# Reading a Minibinder Interface, Change by Change

The target is a SWIM zinc finger domain-containing protein from Nocardia.

Target sequence: MTTPWTEDQVTALAPDASSLSAARKLVSRWQESGQHGAALWGRCQGSGATPYQTIVDLSGPAYRCSCPSRKFPCKHALSLLLRWAAGEVAVVAETADYAASWLGGRGGRAPPPPPPPPPTPPTPAHRRGRGAA

Starting binder: MEYTYEELEAMYEKEELKTDKELIKYAMLNFLKMGTYENFEDYKGEFEEFLEDNDFSEKEKKKGLEQAKLLFKKYIEKKNQ

Structure prediction before any mutation:
């Protein structure tokens, strides 16, 4: 089965420092999380009644979340990966229904996969805009 | 012309939302489609986090919040019918 990536490998995926900071604040908000094979999922409490449903396909990786983030991965996916890296996601016998539905195609279609994780960068906050500043 | 939620969702999935206004409109609708909110303060809280997390200007955040308040009134009226 897929073993957890290190925290350093997960933090290297963050699009910026503020996304990582937000993801760390969310780690106590997960109502459930689980892993089966390469599938990682959970429900993260927001301010509304309905939690965010977040899925990671570790084989791609590919990410899905019910939030409308334009940053990739979103803070919820980063947070779930941080929990997983910390050993806080239990390996279970079956994939949660909402994650299995997405992995098999949401209503018969699949969203495009995200790009693979980059190598560990020397300055994770802004690789393209690093310059001398 | 205004896009429907379904059109905005399709554009979001294809990474075709080209302006901040389109993305903010999509998010405003998406939160109400994907979530359930009992009061505006909870909806506002999630929407403000989205606006902050995604690096929108203060001007765009203010405009978005004004539109979100009006949209939420319609949402609550429909929910309470």
């Amino acid at each position: 089965m897929t073993t957890p990536w290190t925290e350093d490998q997960v933090t290297a995926l963050a699009p910026d420092a503020s996304s990582l900071s937000a993801a760390r604040k969310l780690v106590s908000r997960w109502q459930e999380s689980g892993q089966h094979g390469a599938a990682l999922w959970g429900r993260c409490q927001g301010s509304g009644a309905t939690p965010y449903q977040t899925i990671v396909d570790l084989s791609g990786p590919a990410y899905r979340c019910s939030c409308p983030s334009r940053k990739f991965p979103c803070k919820h996916a980063l947070s779930l990966l941080l929990r997983w890296a910390a050993g806080e996601v239990a390996v279970v016998a079956e994939t949660a229904d909402y994650a299995a539905s997405w992995l098999g195609g949401r209503g018969g279609r699949a969203p495009p996969p995200p790009p693979p994780p980059p190598p560990t960068p020397p300055t994770p906050a802004h690789r393209r805009g690093r310059g001398a500043a | 012309m205004e896009y429907t939620y379904e059109e905005l969702e399709a554009m979001y999935e294809k990474e075709e939302l080209k302006t901040d206004k389109e993305l903010i409109k999509y998010a405003m609708l998406n939160f109400l489609k994907m979530g359930t909110y009992e009061n505006f303060e909870d909806y506002k809280g999630e929407f403000e986090e989205f606006l902050e997390d995604n690096d929108f200007s203060e001007k765009e955040k203010k405009k978005g919040l004004e539109q979100a308040k009006l949209l939420f009134k319609k949402y609550i009226e429909k929910k309470n019918q």

The structures and the verdicts on binding in these notes are all computed; nothing has been measured in the lab.

## 1. D42E

The first baseline is the starting binder. Its Asp42, in helix 3, packs against Ser47 of the target, in a loop of small residues. The change to glutamate keeps the negative charge and lengthens the side chain.

This mutant is predicted to weaken binding, so the baseline keeps Asp42. Glu42 makes only light contact with target Ser47 and Gly48. Elsewhere, binder Glu49 gains a salt bridge with target Arg29, while binder Tyr12 loses its packing on target Pro68. The longer acid probably fits less neatly beside such small residues.

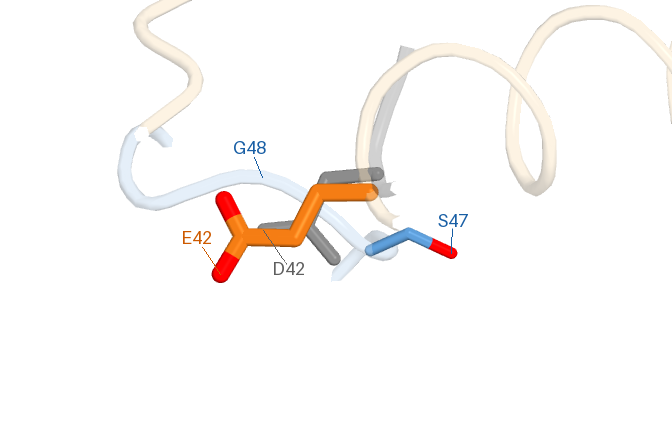
Close-up of D42E with target residues Ser47 and Gly48 in blue, the old side chain in gray and the new one in orange. The close-ups each come from a single predicted structure, whose polar contacts are dashed; the discussion ignores those that don't recur across predictions.

## 2. N30I

Asn30 sits in the binder's helix 2 and packs against target Pro68. The change to isoleucine swaps a polar amide for a branched hydrocarbon of similar size.

Binding is predicted to weaken, and Asn30 stays in the baseline. Ile30 still packs against Pro68, so the contacts alone do not explain the drop. One possibility is that this spot favors a side chain with some polarity.

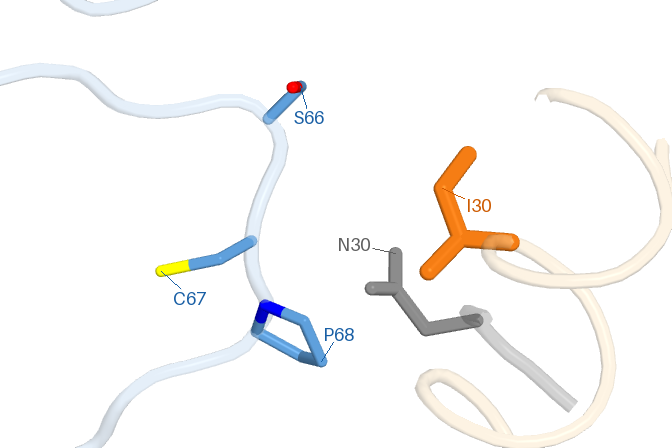
Close-up of N30I with target residues Ser66, Cys67 and Pro68.

## 3. Y12E

Tyr12, in helix 1 of the binder, packs on target Pro68 and Ser69, and its side chain hydrogen-bonds to the backbone of Ser69. The change to glutamate removes the aromatic ring and brings in a negative charge.

This mutant is predicted to weaken binding by a wide margin, and it is not carried forward. Glu12 forms a salt bridge with target Arg64, and binder Asn54 gains a hydrogen bond to target Ser69. Even so, the tyrosine's contacts with Pro68 and Ser69 are gone. A new charge pair apparently does not make up for losing an aromatic ring beside a proline.

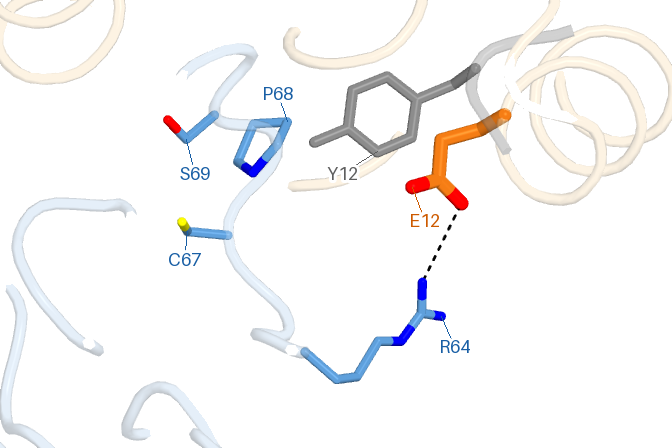
Close-up of Y12E with target residues Arg64, Cys67, Pro68 and Ser69.

## 4. Y26K

Tyr26 lies in helix 2 and also packs on target Pro68. The change to lysine replaces its ring with a long, flexible, positively charged chain.

Binding is predicted to weaken greatly, and the baseline retains Tyr26. The model does not settle on a reliable placement for this mutant, so there are no new contacts to interpret. A likely reason is that lysine has no aromatic face to offer the proline.

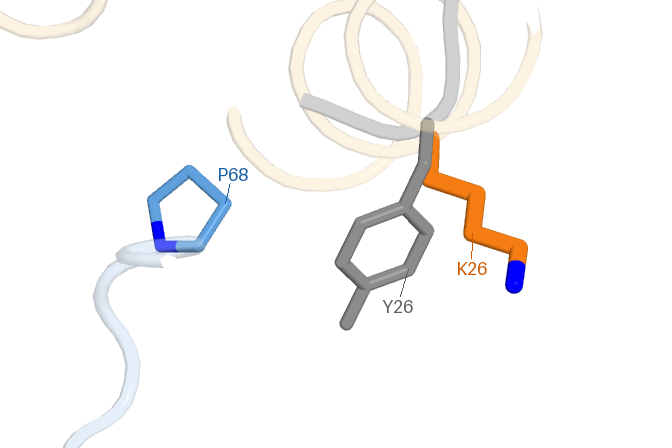
Close-up of Y26K with target residue Pro68.

## 5. F56Y

Phe56 is in a loop that follows helix 3, where it packs against target Arg70. The change to tyrosine keeps the ring and adds a hydroxyl group.

The mutant is predicted to weaken binding, so Phe56 remains. Tyr56 still packs on Arg70, and the model shows no new partner for the hydroxyl. The added polar group may therefore cost something without earning anything back, though the contacts cannot confirm this.

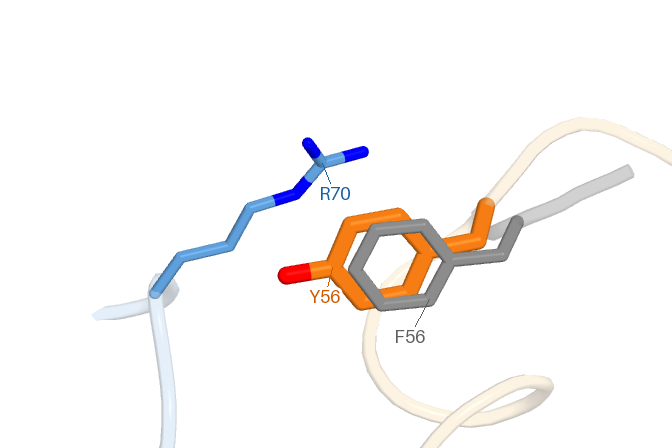
Close-up of F56Y with target residue Arg70.

## 6. Y26W

This mutant returns to Tyr26 and its packing on target Pro68. The change to tryptophan keeps an aromatic side chain but makes it larger, and replaces the hydroxyl with a ring nitrogen.

Here too, binding is predicted to weaken, though not as severely as with lysine at this position. The baseline is unchanged. Trp26 still packs on Pro68, so the listed contact does not account for the loss. The extra bulk may simply fit less well.

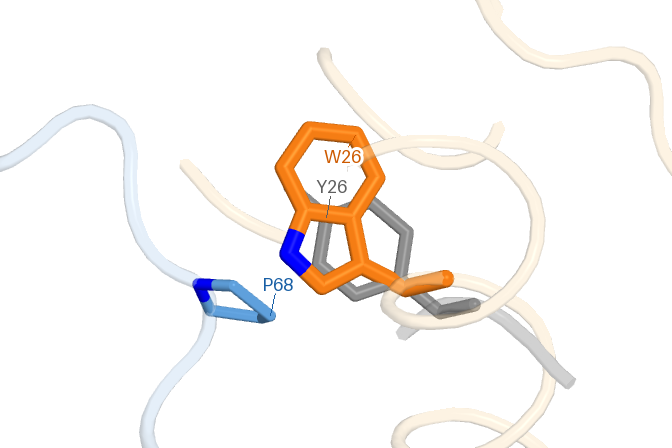
Close-up of Y26W with target residue Pro68.

## 7. D53A

Asp53 sits in helix 3 of the binder. Its backbone hydrogen-bonds to target Lys71, while its side chain packs on target Lys75 and forms a salt bridge with it. The change to alanine trims the side chain to a methyl group and removes the charge.

The change is predicted to weaken binding, and Asp53 stays. Ala53 keeps the backbone hydrogen bond to Lys71 and some packing on Lys75, but the salt bridge disappears. Losing that charge pair is the likely cause.

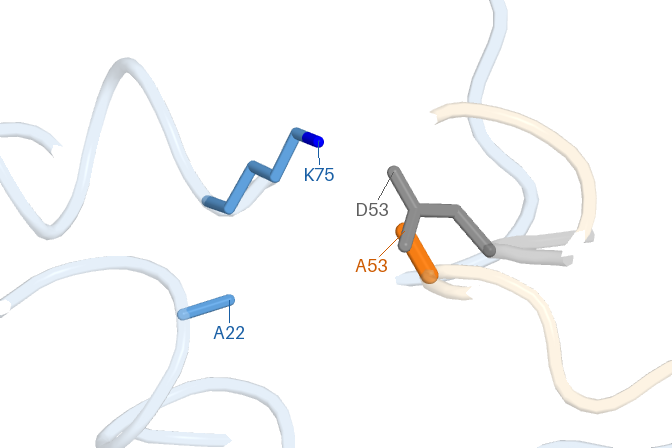
Close-up of D53A with target residues Ala22 and Lys75.

## 8. Y12I

Tyr12 comes up again, with its packing on target Pro68 and Ser69 and its hydrogen bond to the Ser69 backbone. This time the change is to isoleucine, which is greasy but has neither ring nor hydroxyl.

The mutant is predicted to weaken binding, less drastically than glutamate did here, and the baseline keeps its tyrosine. Ile12 has no lasting contact with the target. Greasiness alone does not seem to replace what the tyrosine provides.

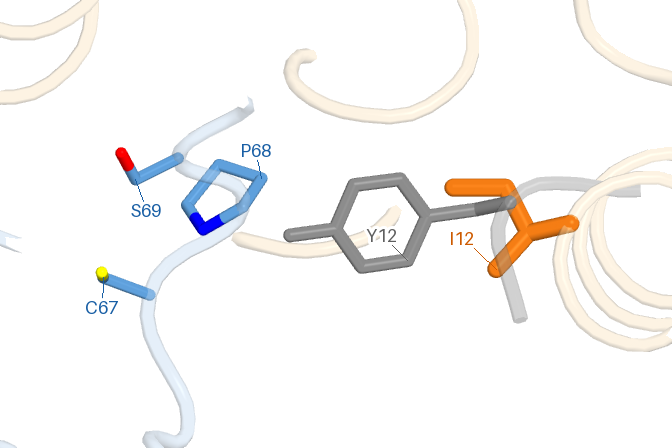
Close-up of Y12I with target residues Cys67, Pro68 and Ser69.

## 9. D53R

Asp53 has its salt bridge with target Lys75 and its backbone hydrogen bond to target Lys71. The change to arginine reverses the charge at this position.

This mutant is predicted to weaken binding severely, and it is set aside. The binder now docks in a different pose, with Arg53 packing on target Arg64 and Ser66 and its positive charge close to that of Arg64. A positive side chain would be expected to repel the lysines that Asp53 faces, which may be why the original pose is lost.

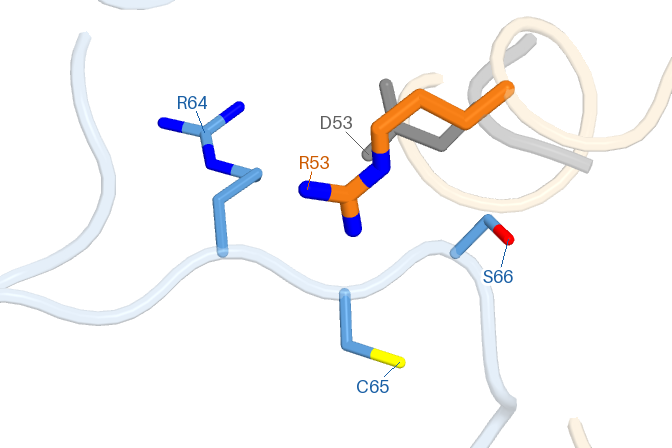
Close-up of D53R, with the old binder laid onto the new pose, and target residues Arg64, Cys65 and Ser66.

## 10. E13F

Glu13, in helix 1, makes only slight contact with target Arg64. The change to phenylalanine trades its negative charge for a large aromatic ring.

Predicted binding is essentially unchanged, and the baseline keeps Glu13. Phe13 packs on Arg64, and binder Asn30 gains a hydrogen bond to the backbone of target Ser66. These gains bring no clear predicted benefit, perhaps because the ring gives up a charge that suits arginine.

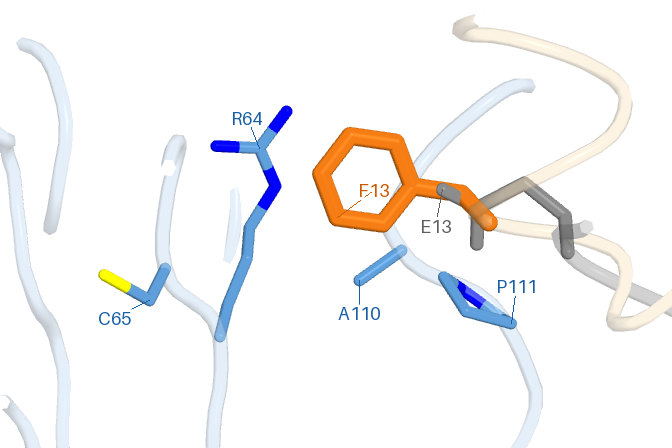
Close-up of E13F with target residues Arg64, Cys65, Ala110 and Pro111.

## 11. F47I

Phe47 is in helix 3 but has no steady contact with the target. The change to isoleucine keeps the side chain hydrophobic while making it smaller and removing the ring.

Binding is predicted to weaken, so Phe47 stays. Ile47 does not touch the target steadily either, which means that direct contacts cannot explain the result. Phe47 may instead help to support the binder's own fold.

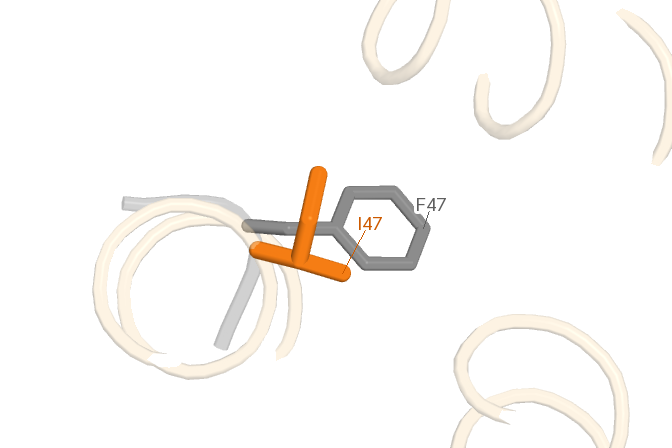
Close-up of F47I, where no target residue is close enough to be drawn.

## 12. M34I

Met34, in helix 2, makes light contact with target Thr50 and Ser66. The change to isoleucine replaces a long, flexible hydrophobic chain with a more compact, branched one.

This mutant is predicted to strengthen binding, and it becomes the new baseline. Ile34 packs on target Tyr52 and Ser66, a firmer contact than the methionine made. The stiffer, branched shape probably suits this spot better.

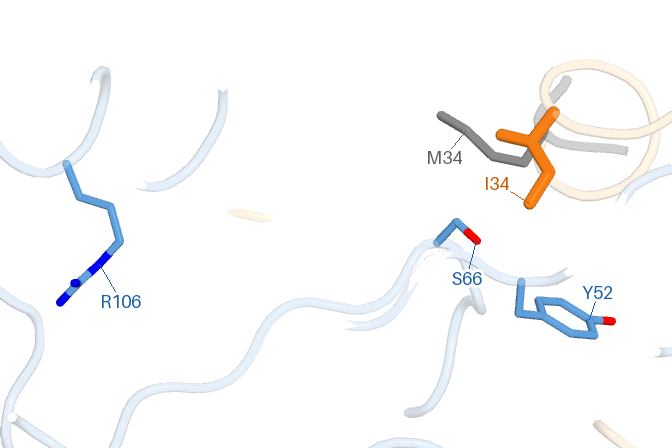
Close-up of M34I with target residues Tyr52, Ser66 and Arg106.

## 13. N30H

With Ile34 in place, Asn30 touches target Ser66, Cys67 and Pro68 only lightly. The change to histidine keeps a polar side chain and adds an aromatic ring.

Binding is predicted to strengthen, and His30 joins Ile34 in the baseline. The new side chain hydrogen-bonds to the backbone of target Ser66 and packs on Pro68. Elsewhere, binder Glu46 gains a hydrogen bond to the backbone of target Gly48 and loses one to the side chain of Ser47. Histidine likely helps by combining polarity with a flat ring beside the proline.

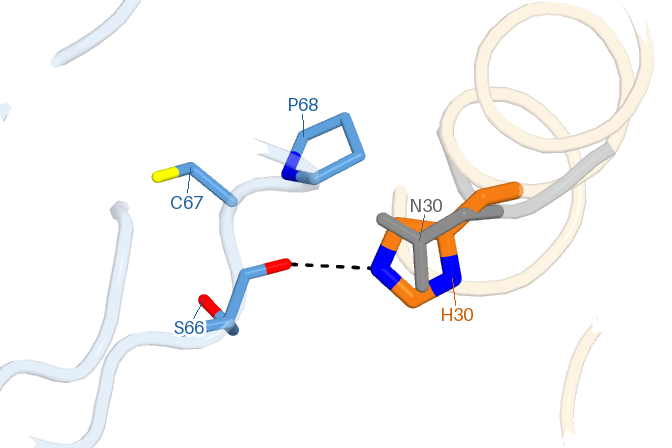
Close-up of N30H with target residues Ser66, Cys67 and Pro68.

## 14. A27Y

Ala27, in helix 2, packs its small side chain against target Pro68. The change to tyrosine puts a large aromatic ring there.

The mutant is predicted to weaken binding dramatically, and the baseline keeps Ala27. No trustworthy pose emerges, so the new contacts cannot be read. The likeliest reason is size: a residue this large may not fit where alanine lies against the target.

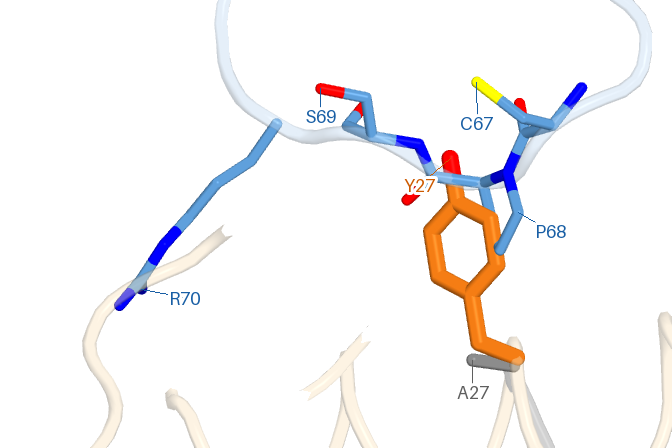
Close-up of A27Y, with the mutant laid onto the baseline's pose, and target residues Cys67, Pro68, Ser69 and Arg70.

## 15. E46D

Glu46, in helix 3, packs on target Gly46, Ser47 and Tyr52. Its side chain hydrogen-bonds to the backbones of Ser47 and Gly48 and to the side chain of Tyr52. The change to aspartate keeps the charge on a shorter side chain.

This mutant is predicted to strengthen binding, and Asp46 enters the baseline. The side chain keeps those hydrogen bonds and adds one to the side chain of Ser47, while the residue's backbone also bonds to Ser47. Its packing narrows to Ser47 alone. Elsewhere, binder Glu49 packs on target Lys75, and the backbone of binder Asp55 hydrogen-bonds to target Arg70. The shorter acid seems better sized for this loop.

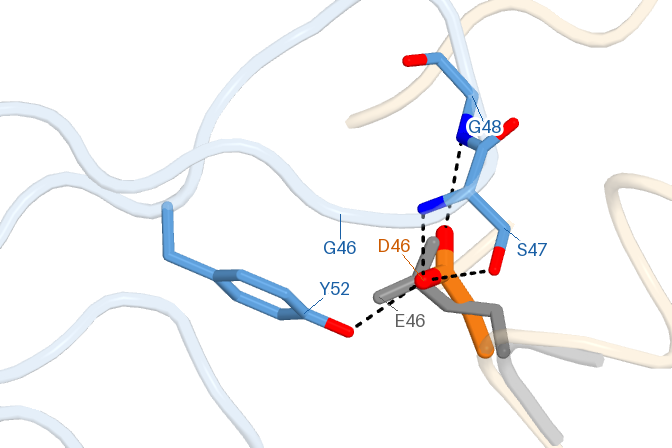
Close-up of E46D with target residues Gly46, Ser47, Gly48 and Tyr52.

## 16. N54Y

Asn54, in the loop after helix 3, packs on target Arg70. It also hydrogen-bonds to Arg70 through its own backbone, and its side chain bonds to the Arg70 backbone. The change to tyrosine brings a much larger, aromatic side chain.

Predicted binding stays about level, and the baseline keeps Asn54. Tyr54 packs on target Arg70 and Lys71, and its side chain hydrogen-bonds to Ser69 and to the Arg70 backbone. Binder Thr36 and Asp42 also gain contacts in the target's 47–50 loop, but Asp46 loses its bond to the Gly48 backbone and Asp55 its backbone bond to Arg70. Gains and losses appear to cancel.

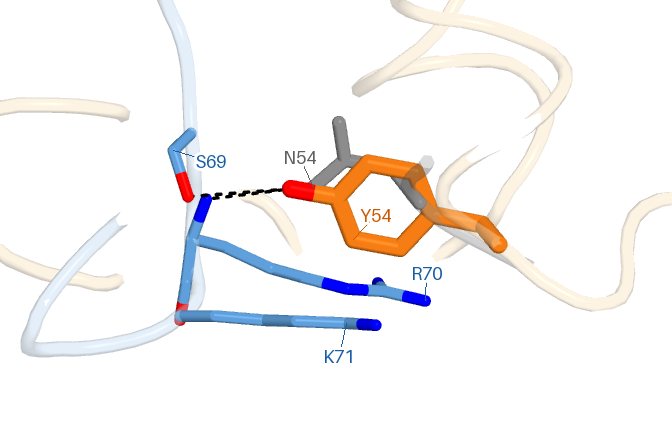
Close-up of N54Y with target residues Ser69, Arg70 and Lys71.

## The best design

The best design is the baseline after mutant 15, which carries M34I + N30H + E46D. It is predicted to bind far more strongly than the starting binder.

Final binder: MEYTYEELEAMYEKEELKTDKELIKYAMLHFLKIGTYENFEDYKGDFEEFLEDNDFSEKEKKKGLEQAKLLFKKYIEKKNQ

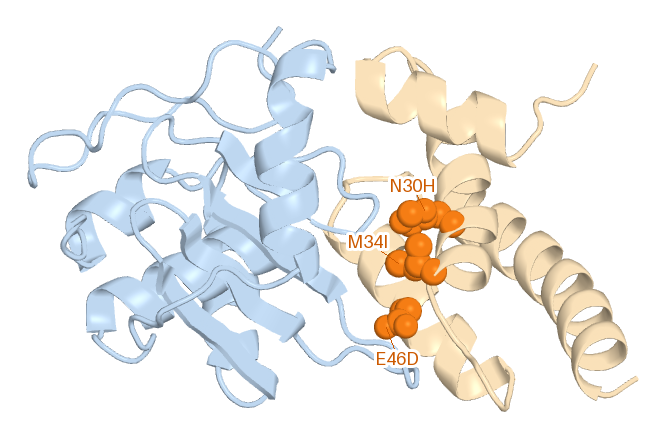
The whole final complex, with the target in pale blue, the binder in pale orange and the side chains that differ from the start as orange spheres.

## What this target wants from a binder

The predictions favor a binder that surrounds target Pro68 with well-sized side chains. Tyrosine does best of the residues tried at positions 12 and 26, position 27 should stay small, and histidine at position 30 adds a hydrogen bond to the Ser66 backbone. Nearby, a compact, branched hydrophobic residue is preferred at position 34.

The target's loop from Gly46 to Ala49 favors short acids. Aspartate is predicted to beat glutamate at both 42 and 46, where it meets small residues and exposed backbone. Lys75 calls for a negative partner at position 53: neutral alanine is predicted to cost binding, and positive arginine far more.

Around Arg70, phenylalanine at position 56 is preferred to tyrosine, while position 54 appears to tolerate either asparagine or tyrosine. Position 13, beside Arg64, is similarly indifferent to glutamate or phenylalanine. Phe47 is worth keeping even though it does not touch the target.

What to avoid, then, is positive charge facing the lysines, bulk at position 27, and the loss of the tyrosine rings beside Pro68. A retained contact is no guarantee either: N30I, F56Y and Y26W all keep their main packing partner, yet each is predicted to weaken binding.